# Swapping residues in a nanobody against a BLUF domain protein

The target was a BLUF domain-containing protein from Cytophagales.

Target sequence: MLSQLVYVSLRTSSCTEEEIQKILASCKRNNHDDDITGVLLYSKTHFVQYLEGAYKKIIALYDKIKEDQRHKNVVMITSGKLDSRIFPSWQMGARNFDGNDFDFKTQLAPNEREEFRSILSGNKHDANKTVDLMRKFFK

Starting nanobody, numbered sequentially along its chain: QVQLVESGGGLVQSGDSLRLSCTASGRSIRSLLMGWYRQAPGKRRELVADIIISGDTDYADSVKGRFTISRDNTKDTVYLQMNSLKPEDTAVYYCNAWSMDEPGEYWGKGTQVTVSS

Here is the predicted structure of the unmutated complex.
Amino acid sequence: MLSQLVYVSLRTSSCTEEEIQKILASCKRNNHDDDITGVLLYSKTHFVQYLEGAYKKIIALYDKIKEDQRHKNVVMITSGKLDSRIFPSWQMGARNFDGNDFDFKTQLAPNEREEFRSILSGNKHDANKTVDLMRKFFK
Amino acid sequence: QVQLVESGGGLVQSGDSLRLSCTASGRSIRSLLMGWYRQAPGKRRELVADIIISGDTDYADSVKGRFTISRDNTKDTVYLQMNSLKPEDTAVYYCNAWSMDEPGEYWGKGTQVTVSS
């Protein structure tokens, strides 16, 4: 069954830009092994990741992600059945959501900013609305 | 578009070394994550080694200590130094590149490595 999952977590201070590249390389290896696609949003303080794939595969990956020392306080925002992939060609896309190239505080509408801040706080959200919001970071 | 062209494959004996090269055109590899995959007949394509933008590397367990991946951004080339080759290393070796900023990935056409006992 095709499923999706979104989580938020706190980025540890030891997780440098080099460590983010290592995370993405690891995610790409999981795509090749388990047919998992998705995207990673990051800032100095947070990760928000969207995963899509077979239910058992994405849950197994999420269990491994929870043990990764490069972040902490991992909270699942939403999960559920998915009719078709949203990011089928993304090996694991990434965007800094609070950086020079994209700043969510200026590039999202006011209601979207508030929703994104609620996600960053660990609040549960509707799956479709969460995915639609994350798509705005990847055009 | 990025085009990847592998070279350096061939027929060698067990215990020999080979160096594979992968040259990119159309785009600098400075912003690309690069890797080598291999596929033996009747088997799935598997990761051999990868190298991130900073130069940090990772390897499949079966090749650790024998193979070394490296990159030369000035030549837009990625290398795989393969030492102490074994018959089980026989495969078509493929170069791979991708970027976290865009969808998709790029593959070379592959180069054959055959290791006889």

All structures and outcomes here were computed rather than measured, with each swap's effect inferred from a predicted interface.

1. When p.Ile52Leu/p.Pro103Val was introduced, the predicted complex was weaker than with the starting design. The binder's Ile52, in CDR2, had rested against target Lys22, and its Pro103, in CDR3, against target Ser89 and Trp90. The mutant could not be placed reliably on the target. Leucine moves a side-chain branch and valine removes proline's backbone constraint, so either could have spoiled the fit.

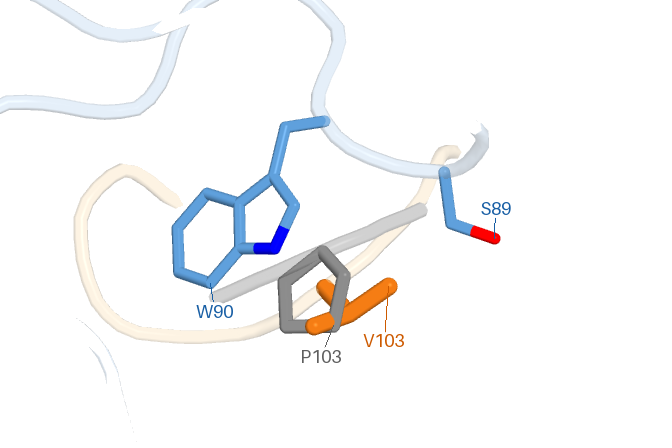
Close-up of p.Pro103Val by target Ser89 and Trp90, overlaid on the earlier pose, with the old side chain gray, the new one orange and target residues blue. Dashes in these pictures mark polar contacts in a single prediction; the text counts only contacts that most of the models share.

2. For p.Gly104Ser, the predicted call was worse. Gly104 in the binder's CDR3 had made a backbone-to-backbone hydrogen bond with Ser89 in a target loop, and with serine there no dependable binding mode emerged. Glycine allows close approaches and unusual backbone angles, which this bond may have required.

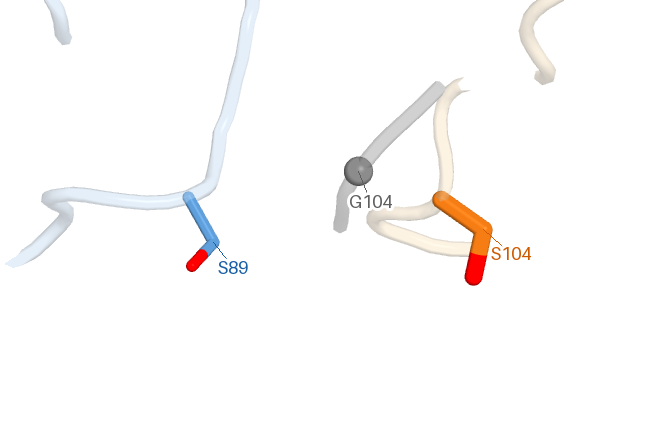
Close-up of p.Gly104Ser by target Ser89, overlaid on the earlier pose.

3. What p.Asp50Asn did to predicted binding was leave it about as it was. The binder's CDR2 gave up a salt bridge to target Arg29, and the neutral asparagine lay against target Ala25 instead. The pose shifted: binder Leu33 met target Gln21 and Leu24, binder Glu46 hydrogen-bonded to target His32, and binder Asn96 lost its bond to target Lys28. Gains and losses apparently balanced, and Asp50 stayed.

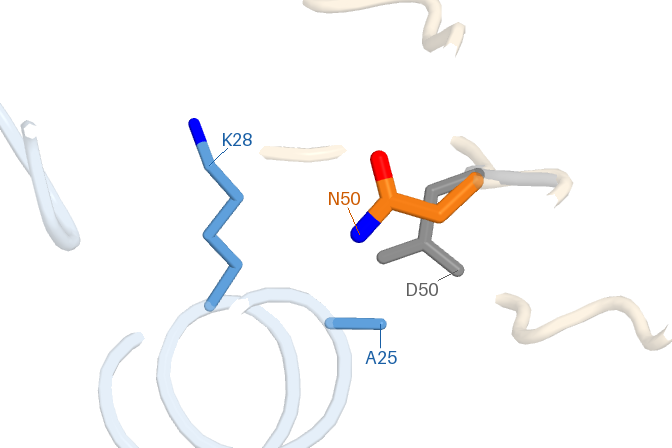
Close-up of p.Asp50Asn with target Ala25 and Lys28, the old binder overlaid on the new pose.

4. The next entry, p.Asp101Val, was predicted to make no real change from the running best. In CDR3, the binder's Asp101 had held target Arg95 through a salt bridge and a backbone hydrogen bond. Valine only grazed target Trp90, Ala94 and Arg95, suggesting that the charge pair had contributed little. The swap was not kept.

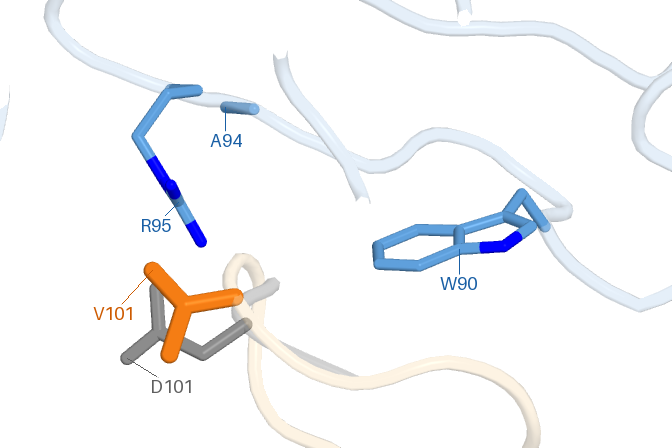
Close-up of p.Asp101Val with target Trp90, Ala94 and Arg95.

5. With p.Asp56Ser, binding to the target rose, per the model. The binder's Asp56, in CDR2, had leaned on target Lys22 and formed a salt bridge with it, but also sat near the negative charge of target Glu18. Small, neutral serine made little contact with either. Relieving the repulsion probably outweighed losing the bridge, and this mutant became the running best.

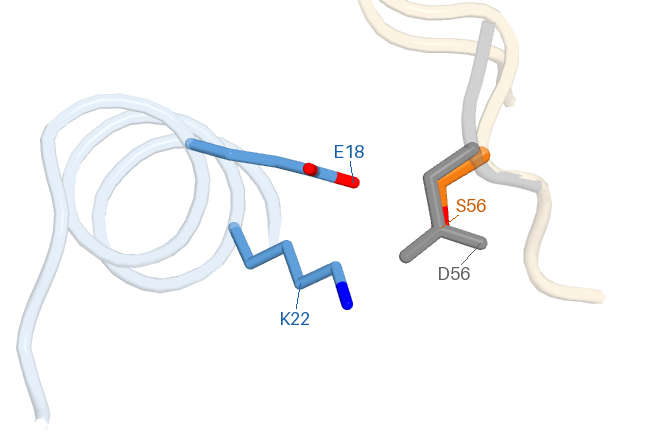
Close-up of p.Asp56Ser with target Glu18 and Lys22.

6. When p.Asp101Val/p.Gly104Trp was introduced, the modelled complex was weaker. Binder position 101 only skimmed target Trp90, Ala94 and Arg95, both in the running best and in the mutant. Tryptophan lost glycine's backbone bond to target Ser89, and binder Met100 came away from target Tyr42. Since the valine alone had been neutral in an earlier background, suspicion fell on position 104, where a small and a large side chain had now both accompanied a decline.

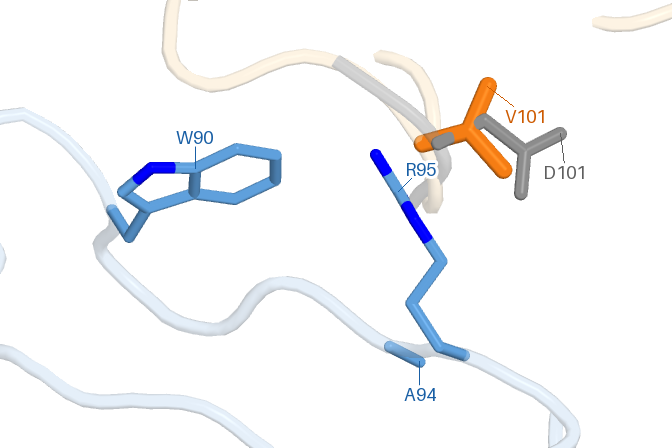
Close-up of p.Asp101Val with target Trp90, Ala94 and Arg95.

7. For p.Asn96Arg/p.Glu105Thr, the predicted call was far worse. Both CDR3 residues had engaged Lys28 on the target's helix, Asn96 by a hydrogen bond and Glu105 by a salt bridge. The mutant found no convincing placement. Removing an acid while adding a positive charge near a lysine could explain this, though the two swaps' shares could not be separated.

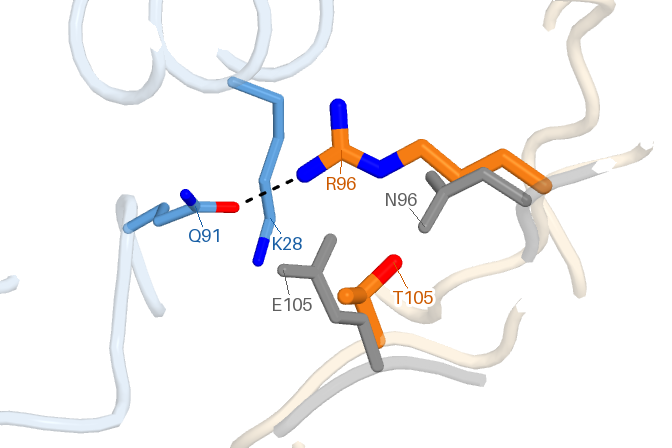
Close-up of p.Asn96Arg/p.Glu105Thr with target Lys28 and Gln91.

8. What p.Asn96Tyr did to predicted binding was weaken it. Tyrosine made no consistent contact with the target, so asparagine's hydrogen bond to target Lys28 went unreplaced. The binder's framework Tyr37 lost its bond to the same lysine, which suggested that Asn96 helped organize the groups around that charge.

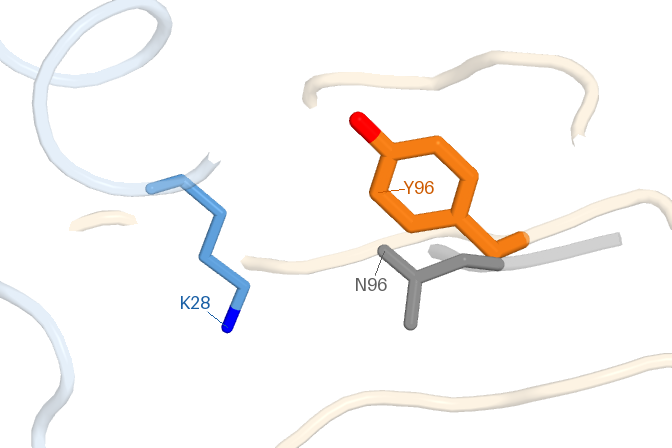
Close-up of p.Asn96Tyr with target Lys28.

9. The entry p.Asp101Arg/p.Glu105Gln was a predicted improvement on the running best. Where the binder's aspartate had made only glancing contact, Arg101 hydrogen-bonded to target Tyr42 and the backbone of target Ala94, made a backbone hydrogen bond with target Arg95, and formed a salt bridge with the target's own Asp101. Binder Gln105 replaced the salt bridge to target Lys28 with a hydrogen bond, while binder Met100 lost touch with target Tyr42. Arginine's reach plausibly helped, but neither swap was tested alone. Both were carried forward.

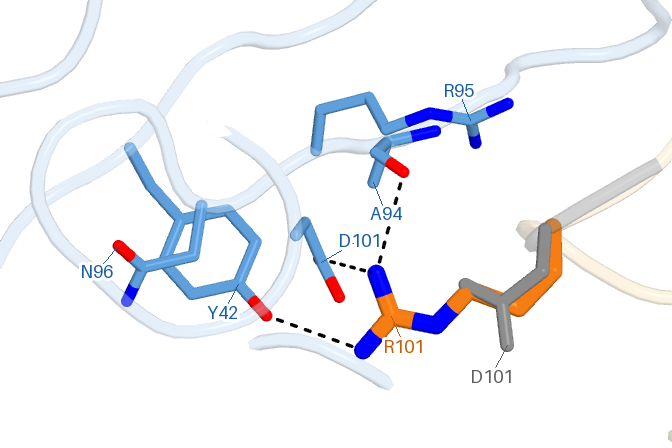
Close-up of the binder's p.Asp101Arg with target Tyr42, Ala94, Arg95, Asn96 and Asp101.

10. With p.Pro103Ile, binding dropped sharply, per the model. The binder's proline had nestled against target Ser89 and Trp90, and the mutant had no trustworthy pose. Isoleucine is also hydrophobic, so the ring's shape or its hold on the CDR3 backbone was probably what mattered.

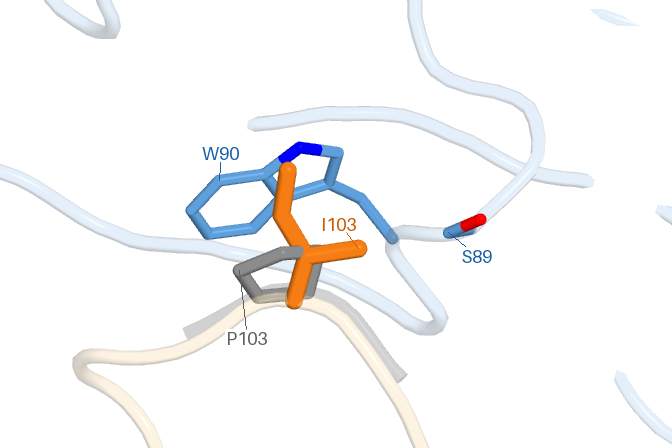
Close-up of p.Pro103Ile by target Ser89 and Trp90, overlaid on the earlier pose.

11. When p.Asn96Ser was introduced, the predicted complex was much weaker. Serine kept no lasting contact with the target, and binder Tyr37 again lost its bond to target Lys28. Farther along CDR3, Met100 and Arg101 lost their packing and hydrogen bond, respectively, to target Ala94. With both a smaller and a larger residue faring poorly, asparagine's particular length and amide group seemed to support the loop.

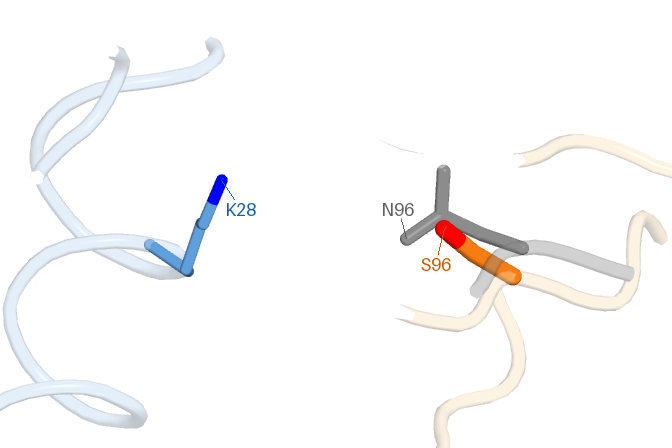
Close-up of p.Asn96Ser with target Lys28.

12. For p.Trp98Tyr/p.Arg101Tyr, the predicted call was far worse. In the binder's CDR3, Trp98 had covered target Leu24, Ala25 and Lys28, while Arg101 had bonded to target Tyr42, Ala94, Arg95 and Asp101. The mutant's position on the target was uncertain. Tyrosine offers less ring surface than tryptophan and lacks arginine's charge, so either loss could have contributed.

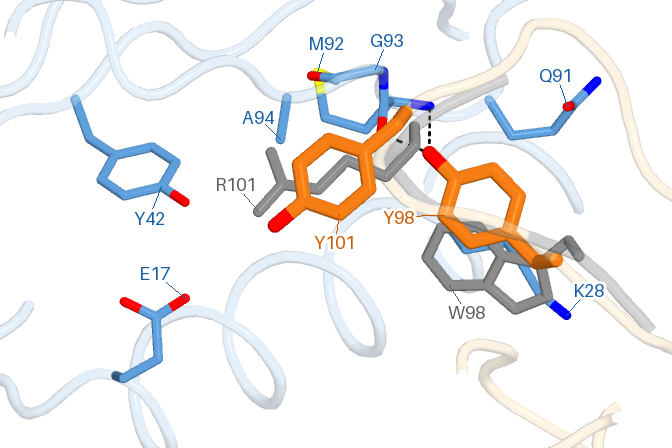
Close-up of p.Trp98Tyr/p.Arg101Tyr with target residues including Lys28, Tyr42, Gln91, Met92 and Ala94.

13. What p.Asn96Ile/p.Glu102Tyr did to predicted binding was weaken it greatly. In CDR3, Asn96 had bonded to target Lys28, whereas Glu102 had only brushed target Trp90. No reliable complex emerged. Isoleucine's side chain cannot hydrogen-bond, and the decline matched earlier results at binder position 96, but the tyrosine's part remained unknown.

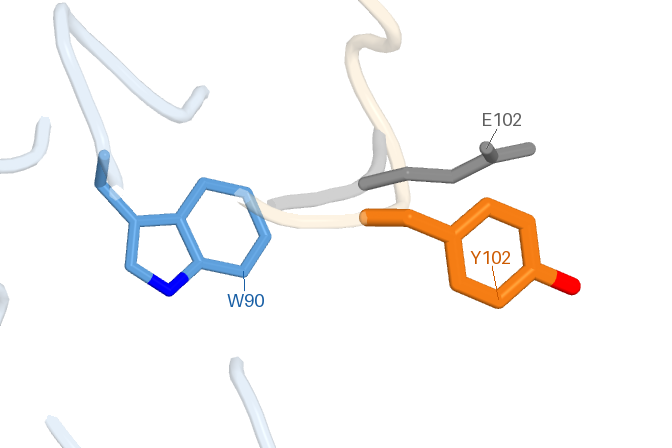
Close-up of p.Glu102Tyr with target Trp90.

14. The entry p.Ile52Leu/p.Pro103Asn was a large predicted regression from the running best. Binder Ile52 had lain against target Gln21 and Lys22, and binder Pro103 against target Ser89 and Trp90. The mutant did not settle into a credible pose. Losing the proline ring was again a likely cause, and Leu52, never tested without that loss, could not be judged.

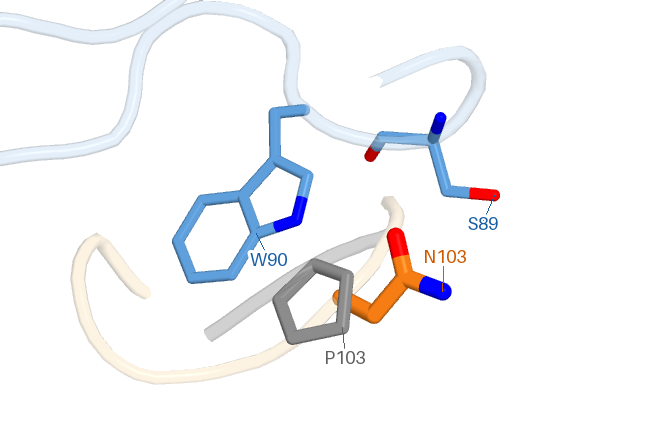
Close-up of p.Pro103Asn by target Ser89 and Trp90, overlaid on the earlier pose.

15. With p.Leu33Phe, binding rose markedly, per the model. The leucine in the binder's CDR1 had scarcely reached target Gln21 and Ala25, but phenylalanine pressed against both, and against target Leu24. Binder Ser54 gained hydrogen bonds to target Gln21, and binder Trp98 gained contact with target Gln91. In exchange, the binder lost Ile53's packing against Gln21, Trp98's against Ala25, and Asn96's bond to Lys28. The broad ring probably filled spare space along the target's helix, and this mutant became the running best.

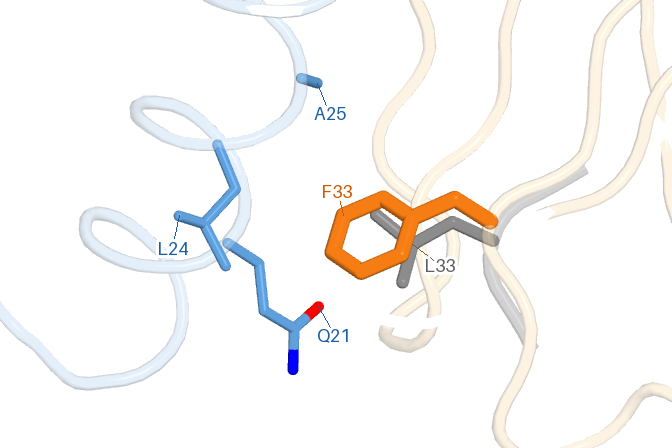
Close-up of p.Leu33Phe with target Gln21, Leu24 and Ala25.

16. When p.Asn96Arg/p.Trp98Asn was introduced, the modelled complex was much weaker. Binder Asn96 had by now only faint contact with target Lys28, and arginine merely skirted that lysine and target Gln91. Binder Trp98 had spanned target Leu24, Lys28, Gln91 and Met92, of which asparagine retained only Lys28. Binder Ser99 gained a backbone bond to that lysine, but binder Gln105 let go of it and of Gln91, and binder Ser54 lost its bond to target Glu18. The missing aromatic surface was a plausible cause, though the arginine may have shared the blame.

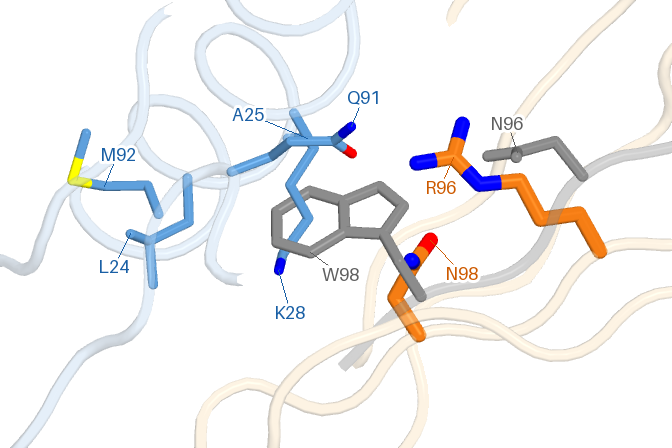
Close-up of p.Asn96Arg/p.Trp98Asn with target Leu24, Ala25, Lys28, Gln91 and Met92.

The best design overall was mutant 15, carrying p.Leu33Phe/p.Asp56Ser/p.Asp101Arg/p.Glu105Gln. Its interface was modelled with confidence, and its predicted binding was far better than the starting nanobody's.

Final sequence: QVQLVESGGGLVQSGDSLRLSCTASGRSIRSLFMGWYRQAPGKRRELVADIIISGSTDYADSVKGRFTISRDNTKDTVYLQMNSLKPEDTAVYYCNAWSMREPGQYWGKGTQVTVSS

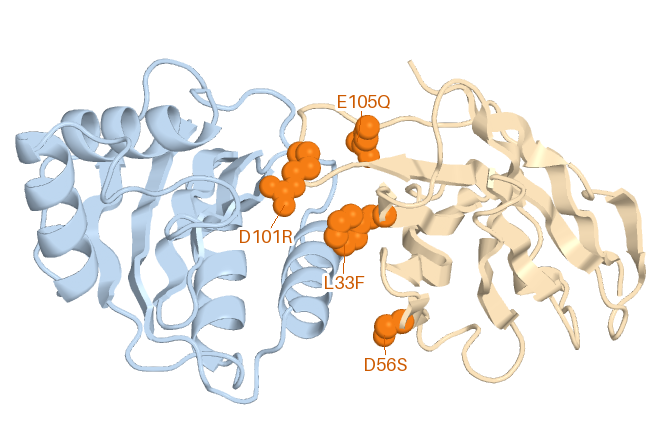
The whole final complex, with the target pale blue, the binder pale orange and the side chains that differ from the start as orange spheres.

The predictions favored a binder that covered the target's helix around Gln21, Leu24, Ala25 and Lys28 with large aromatic side chains. Phe33 had the clearest support, and Trp98 extended the cover to target Gln91 and Met92, although it was never swapped alone. Binder Met100 linked target Leu24 to the strand at Ala94.

Around that core, they favored polar groups matched to their surroundings. On the binder, that meant a small neutral residue at 56, beside Ser54's bonds to target Glu18 and Gln21. It also meant Arg101 reaching the target's Asp101, despite target Arg95 nearby, together with Gln105 bonding to target Lys28, Asp34 and Gln91. Binder Asp50 and Asp58 paired with target Arg29, though the charge at 50 appeared dispensable in the starting design.

The predictions argued against an acid near target Glu18, and against replacing binder Pro103 or Gly104, which fitted the target loop at Ser89 and Trp90. They also favored keeping binder Asn96: it made little direct contact in the end, yet every mutant that replaced it was predicted to bind worse.